Mutating a minibinder against a thioredoxin family protein

Our target was a thioredoxin family protein from Cytophagaceae: MKKLLSILFLALLTLPAFAEGDGVNFFEGSFRQALAKAKKEKKMVMLDAYTSWCGPCKVLKNKVFPNKELGAYINEHFVSIGVDMEAGEGPALANMYPVEGYPTILFLDASGKIKKKVLGLPQGGAKELLGVAKNIK

We started from this minibinder: DELTPEQRAEYDDQAESYYNVFREDMLAIWRAAGGDEARARAMIRRLLREYLPPGASEAQVNVFVDHGMRRILEDLAAQ

Backbone model:
């Protein structure tokens, strides 16, 4: 028991702190649940509005959101949720938050009010998105 | 087939966004290609096909590949 706990503790300490996977954590649940979690934790919501056919959306997922500096800030201040706007609850959200194209990143307060909207893949990537998020507060 | 000036400008702008987020991957591709531009272009095309719409035309993909190659060479020359 103690040796196993020590090994697990050392393994956790030796895991690459800022290797792959230190990026934005996406909440697994509904949009309503994301708003409720944000309210409880005194955070905002970052909504990644995407579609399954959208190439730049895949770039965000694989090259921008995994950025560790972006993830550190976003996870501290936001509940992040990705929504396919053509599947599940997506069509209802698309009516509530009409967007001009994909991807669109919406920064919302815990009541769901839009504080900032970013259309498309940011040319400055994670650094630009981080700057946008920091300027909301 | 041929792109309108408006389409080319749009795709070139998008290609800059792609280059910025794939910069390290594209520089690594160049090094792996050993300075062989034709090989680098083929490898970049393969990468971009994963992140462009499946129906993207060859003309559209060529804009992204050409842009990536130009930016690679510019960034290397600036070092």
């Amino acid at each position: 028991m103690k040796k196993l706990l020590s090994i697990l503790f050392l393994a956790l300490l030796t895991l690459p702190a800022f290797a792959e996977g230190d990026g934005v954590n996406f909440f697994e649940g509904s949009f309503r649940q994301a708003l409720a979690k944000a309210k409880k934790e005194k955070k905002m919501v970052m909504l990644d509005a995407y579609t399954s056919w959208c190439g730049p959306c895949k770039v965000l997922k694989n090259k921008v959101f995994p950025n560790k500096e972006l993830g550190a800030y976003i996870n501290e201040h936001f509940v992040s949720i990705g929504v396919d706007m053509e599947a599940g609850e997506g069509p209802a959200l698309a009516n509530m938050y009409p967007v001009e194209g994909y991807p669109t990143i919406l920064f919302l307060d815990a009541s769901g009010k839009i504080k900032k909207k970013v259309l498309g893949l940011p040319q400055g990537g994670a650094k630009e998105l981080l700057g946008v998020a920091k300027n909301i507060k | 087939d041929e792109l309108t000036p408006e389409q080319r400008a749009e795709y070139d702008d998008q290609a800059e966004s792609y280059y910025n987020v794939f910069r390290e991957d594209m520089l690594a591709i160049w090094r792996a290609a050993g300075g062989d531009e034709a090989r680098a272009r083929a490898m970049i095309r393969r990468l971009l096909r994963e992140y462009l719409p499946p129906g993207a035309s060859e003309a559209q993909v060529n804009v992204f590949v050409d842009h990536g190659m130009r930016r690679i060479l510019e960034d290397l020359a600036a070092q």

Every structure and every binding outcome here came from prediction, and none from measurement.

With N20H/V21M/F22K/D25T in place, the first candidate was predicted to bind far more weakly than the starting design, our incumbent. All four mutations lay in the binder's first helix. Asn20 had hydrogen-bonded to the backbone of target Gln123, Val21 and Phe22 had rested against target Val59 and Lys63, and Asp25 had formed a salt bridge with that lysine. The candidate could not be placed reliably, and no single mutation could be blamed.

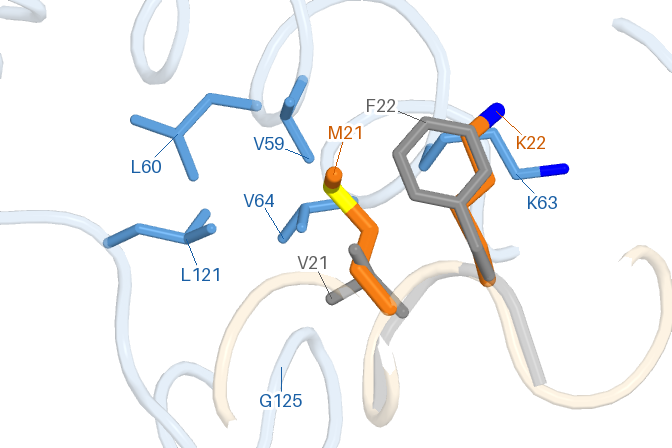
V21M and F22K laid onto the earlier pose near target Val59, Lys63 and Val64, with old side chains gray, new ones orange and target residues blue. The close-ups each come from a single predicted structure, whose polar contacts are dashed; the discussion ignores those that don't recur across predictions.

Next we looked at Q60E, and the prediction was reduced binding. Gln60, in the binder's third helix, had made no lasting contact with the target, yet with glutamate there the pose became uncertain. The contacts did not explain this.

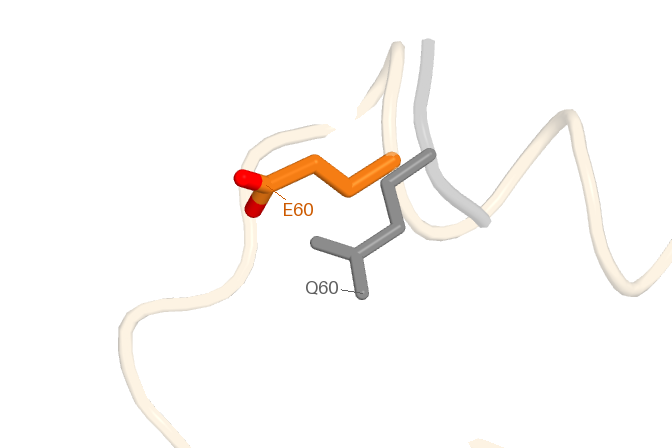
Q60E, with no target residue near enough to draw.

With A78R, the predicted affinity stayed about where it was. Neither alanine nor arginine engaged the target from this end of the third helix, which probably made the added charge immaterial. We kept the incumbent.

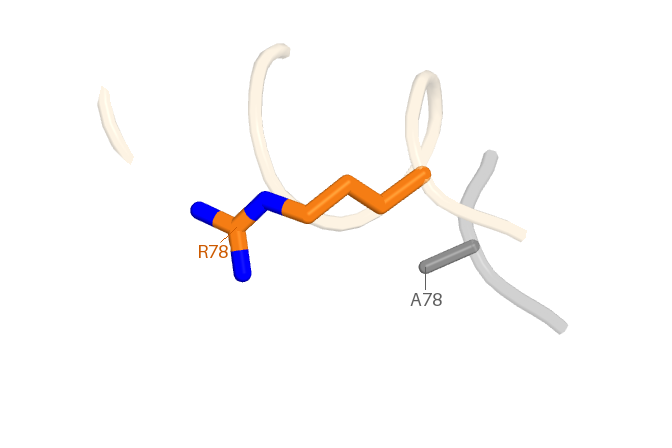
A78R, with no target residue in drawing range.

The short version for N20E was likely worse binding. The binder's Asn20 had hydrogen-bonded to the backbone of target Gln123, whereas the glutamate candidate had no dependable pose. An amide can donate a hydrogen bond and a charged carboxylate cannot, which may have mattered beside this target loop.

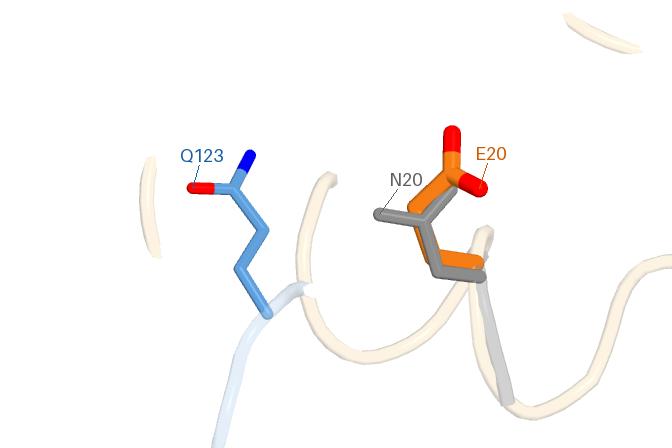
N20E beside target Gln123.

With D13Y/S17E/Y18G/F22H in place, modelled binding was far weaker than for the incumbent. On the first helix, Tyr18 had nestled against target Pro56, Val59 and Leu121, Ser17 against Leu121 and Gln123, and Phe22 against Val59 and Lys63, while Asp13 only grazed Gln123. No convincing complex emerged. Glycine removes the ring and tends to destabilize helices, making Y18G a plausible culprit, though it was never tested alone.

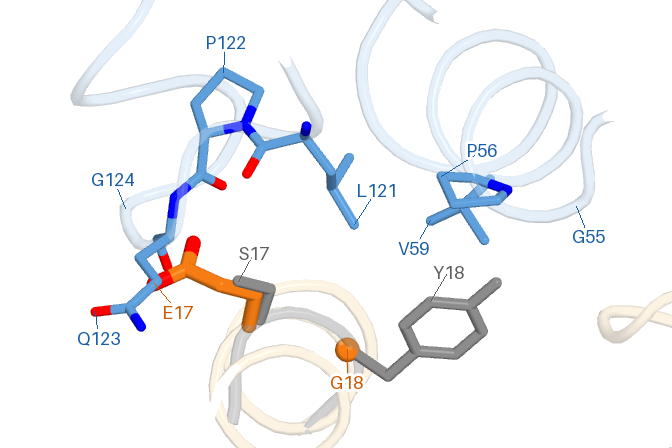
Y18G and S17E laid onto the earlier pose, near target Pro56, Val59, Leu121 and Gln123.

We then looked at D25S, and the prediction was sharply reduced binding. The binder's Asp25 had paired with target Lys63, and with serine the binder could no longer be positioned with confidence. Serine is short and uncharged, so this single mutation suggested that the salt bridge was an important anchor.

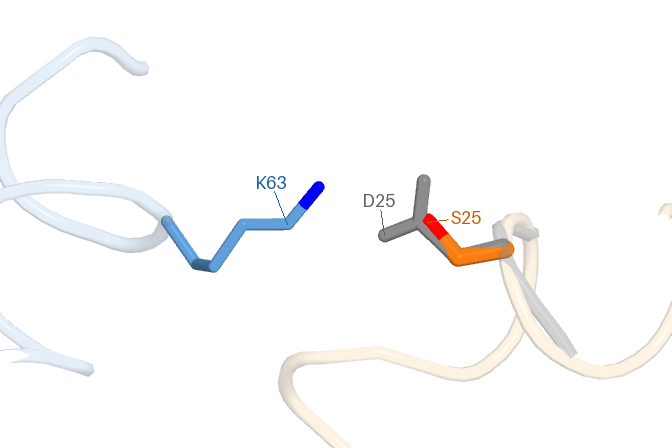
D25S laid onto the earlier pose, beside target Lys63.

With E16F, the computed affinity rose. Glu16, on the first helix, had only brushed target Gln123, whereas phenylalanine settled against it. A flat ring offers a broad surface for a glutamine side chain to lie on, which may have accounted for the gain. This candidate became the incumbent.

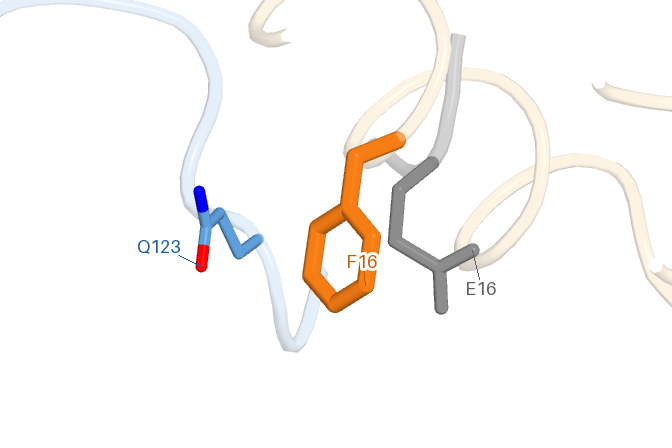
E16F beside target Gln123.

For N20V/D25E/Y51F/I72V, the short version was likely much worse binding. Valine lacked the amide of binder Asn20, which had bonded to target Gln123. Phenylalanine lacked the hydroxyl of Tyr51, a second-helix residue that had hydrogen-bonded to target Asn62. D25E lengthened the acid facing target Lys63, and Ile72, in the third helix, had no regular target partner. The pose was unreliable, and lost hydrogen bonds were only one possible cause.

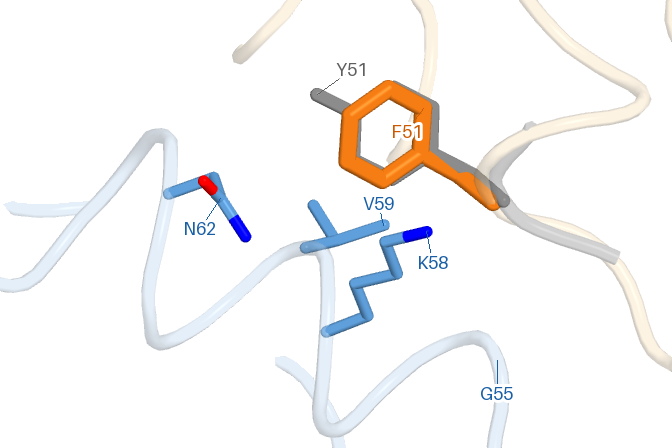
Y51F among target Gly55, Lys58, Val59 and Asn62.

With E50R in place, binding was predicted to be weaker than for the incumbent. Glu50, in the second helix, had used its backbone to hydrogen-bond to target Lys58, and arginine scarcely reached that residue. Putting a positive charge near a lysine was perhaps the problem.

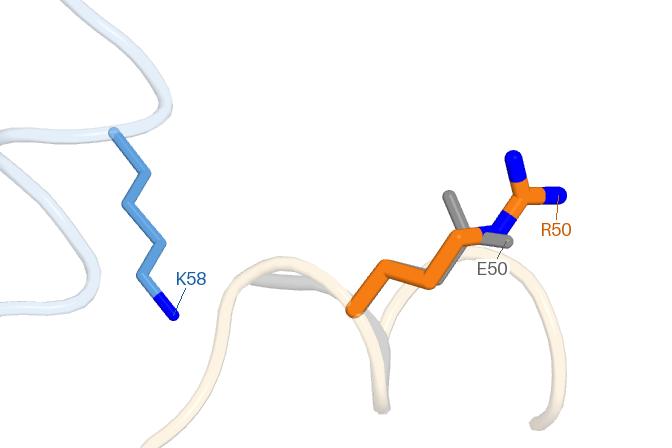
E50R beside target Lys58.

When we looked at Y51S, the prediction was a large loss of binding. The binder's Tyr51 had lain across Lys58, Val59 and Asn62 on the target helix, hydrogen-bonding to Asn62. Serine gave no trustworthy pose. It retained a hydroxyl, but presumably had neither the reach nor the surface to stand in for the ring.

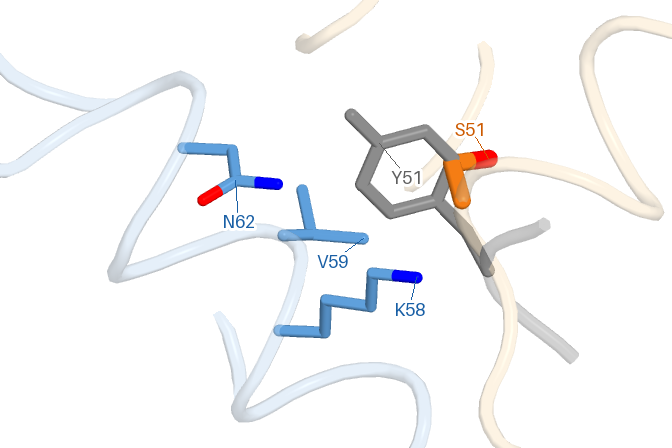
Y51S laid onto the earlier pose, near target Lys58, Val59 and Asn62.

With R46E, the predicted affinity rose, and we had a new incumbent carrying E16F/R46E. Neither side chain at this second-helix position held a contact with the target, and the backbone hydrogen bond from binder Glu50 to target Lys58 actually disappeared. The contacts therefore offered no explanation. One possibility was that a more negative binder suited a target face bearing Lys58 and Lys63, since charges act at a distance.

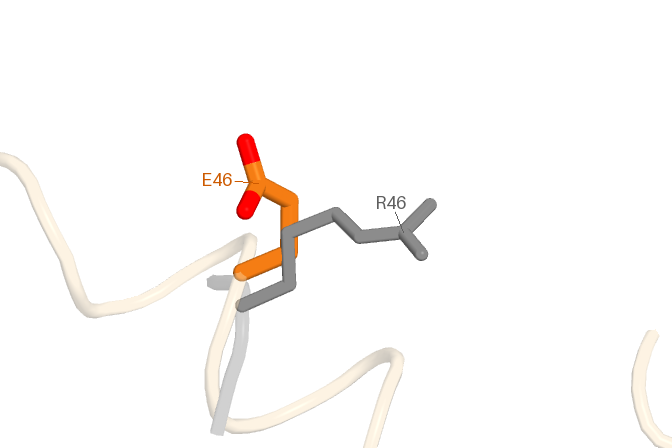
R46E, with no target residue close enough to show.

The short version for F16D/Y18F/D25G/E50I was likely far worse binding. The binder adopted a different pose. Its positions 16 and 18 let go of target Gln123 and the patch around Val59, and Gly25, unable to bridge to Lys63, merely skimmed target Asn95, Met96 and Pro98. Binder Glu50 had lightly touched Lys58 and Asn62, but Ile50 lay against target Phe31, Glu89, Ala92 and Leu93. New contacts elsewhere apparently did not make up for those lost.

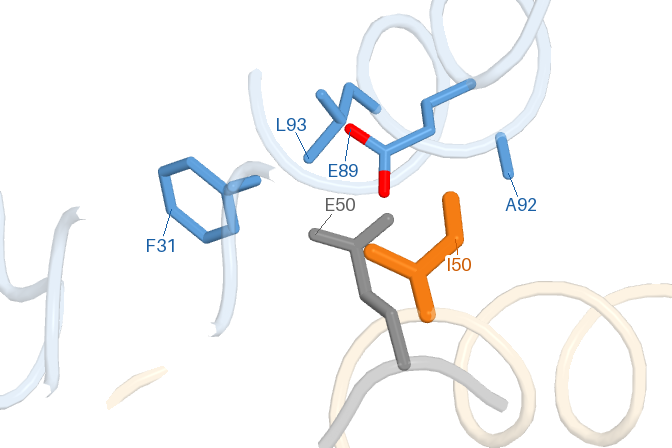
E50I with the old binder laid onto the new pose, near target Phe31, Glu89, Ala92 and Leu93.

With F22M in place, expected binding was about the same as for the incumbent. Methionine covered target Val59 and Lys63 as phenylalanine had, and binder Glu50 picked up a hydrogen bond to target Asn62. A flexible hydrophobic chain seemed to serve as well as a ring here. The incumbent stood.

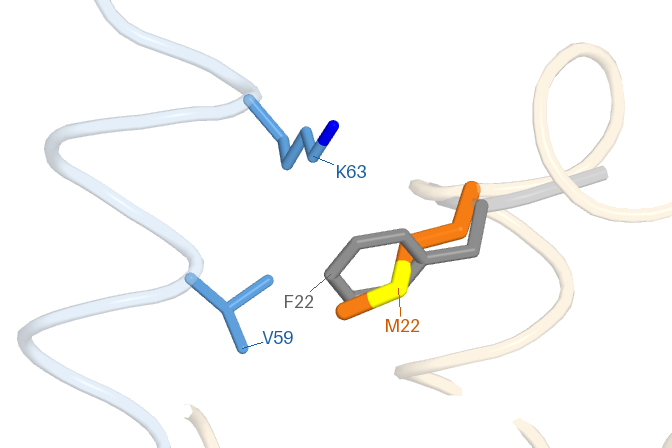
F22M against target Val59 and Lys63.

We turned to D13R/Q14R/F16Y/F22M, and the prediction was reduced binding. The binder's Asp13 and Gln14 had made glancing contact with target Gln123 and Pro56 respectively, and the arginines kept neither. Tyr16 still leaned on Gln123, Met22 still covered Val59 and Lys63, and Glu50 again gained its bond to Asn62. Since F22M alone had been neutral, suspicion fell on the added positive charge, although F16Y could not be excluded.

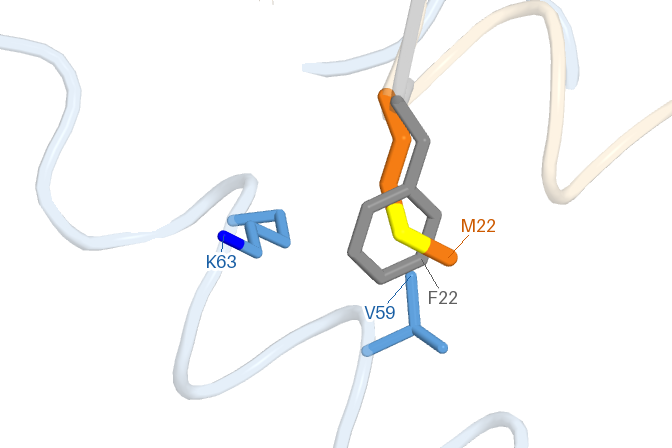
F22M in this combination, beside target Val59 and Lys63.

With R8A/D13Q/F16E/A42R, the computed affinity fell steeply. Binder positions 8 and 42, in the first and second helices, had no persistent target contact before or after, and position 13 went on grazing target Gln123. The clear change was at position 16, where glutamate gave up the ring's close fit against Gln123.

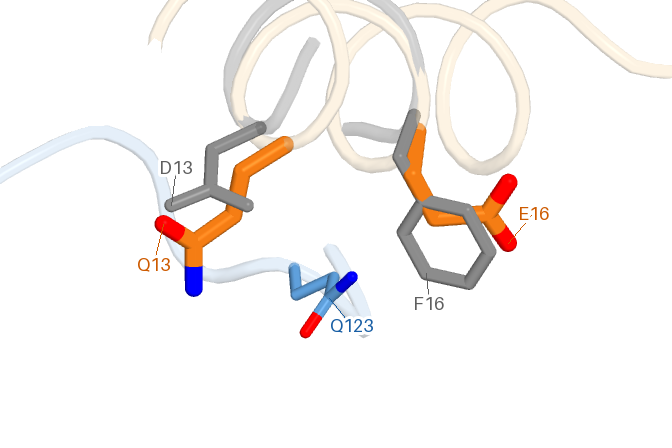
F16E and D13Q near target Gln123.

For F16E alone, the short version was likely worse binding. Restoring the binder's original glutamate again left only a faint touch on target Gln123, supporting the value of the ring. The drop was smaller than for the previous candidate, so the other three mutations there had probably added a cost that the contacts did not reveal.

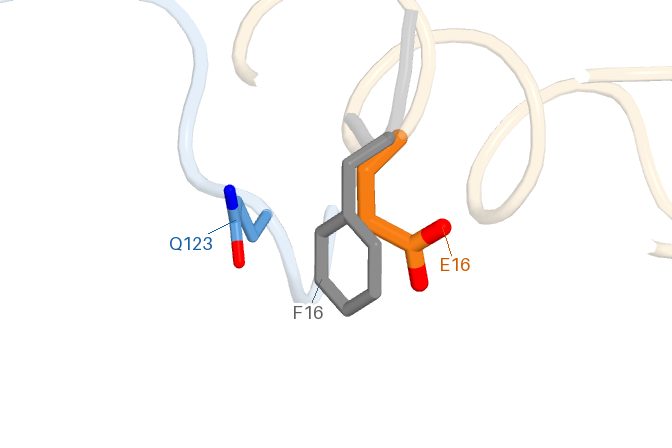
F16E with the old binder laid onto the new pose, beside target Gln123.

With F16E/F22M/D25E/Q60E in place, predicted binding was stronger than for the incumbent, and this candidate took over. Binder Glu25 kept the salt bridge to target Lys63 and also lay against that residue, perhaps thanks to its extra methylene. Met22 held on to Val59 and Lys63, Glu16 hardly touched Gln123, and Glu60 stayed clear of the target. Elsewhere, binder Gln14 closed onto target Pro56, and Pro54, in a binder loop, met target Trp53. Meanwhile binder Ser17 lost its contact with Gln123, and Asn20 its bond to that residue's backbone.

Separately, F16E and Q60E had each been predicted to hurt, F22M had been neutral, and D25E had appeared only in a losing combination. The gain therefore belonged to the set, which may have shifted the binder's hold away from target Gln123 and toward Trp53, Pro56 and Lys63.

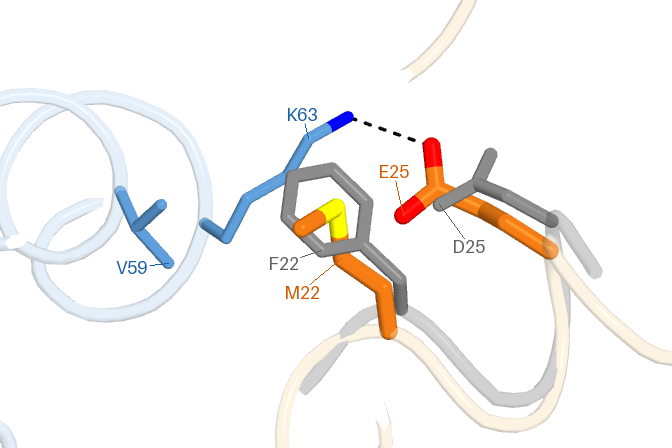
F22M and D25E against target Val59 and Lys63.

That candidate was the best overall. It differed from the start by F22M/D25E/R46E/Q60E and was predicted to bind far better, with a confidently modelled interface.

Its sequence was: DELTPEQRAEYDDQAESYYNVMREEMLAIWRAAGGDEARARAMIRELLREYLPPGASEAEVNVFVDHGMRRILEDLAAQ

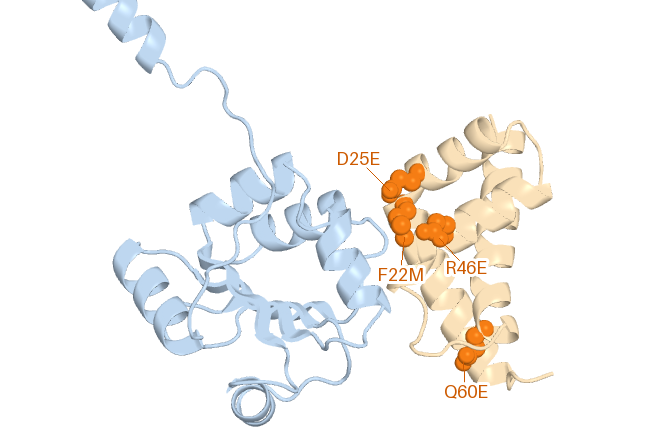
The whole final complex, with the target pale blue, the binder pale orange and side chains that differ from the start as orange spheres.

So what did this target want? The predictions favored hydrophobic cover for the patch around target Pro56, Val59 and Leu121, supplied by binder Tyr18, Val21 and either methionine or phenylalanine at 22. They favored an acid at binder position 25 to pair with target Lys63, and a tyrosine at 51 to lie along the target helix and hydrogen-bond to Asn62. Around that core, the best design had hydrogen bonds from Asn20 to target Gln123 and from Glu50 to target Lys58 and Asn62, while its Gln14, Ser17 and Pro54 rested on target Pro56, Leu121 and Trp53 respectively. Glutamate was preferred to arginine at binder position 46, and phenylalanine at 16 helped as a single mutation but was dispensable in the best combination.

The predictions disfavored removing the binder's acid at 25, shrinking Tyr51 to serine, putting glutamate at 20 and placing arginine at 50 near target Lys58. Less certainly, because those mutations came in groups, they also argued against stripping the ring from position 18 and adding positive charge along the binding face of the first helix.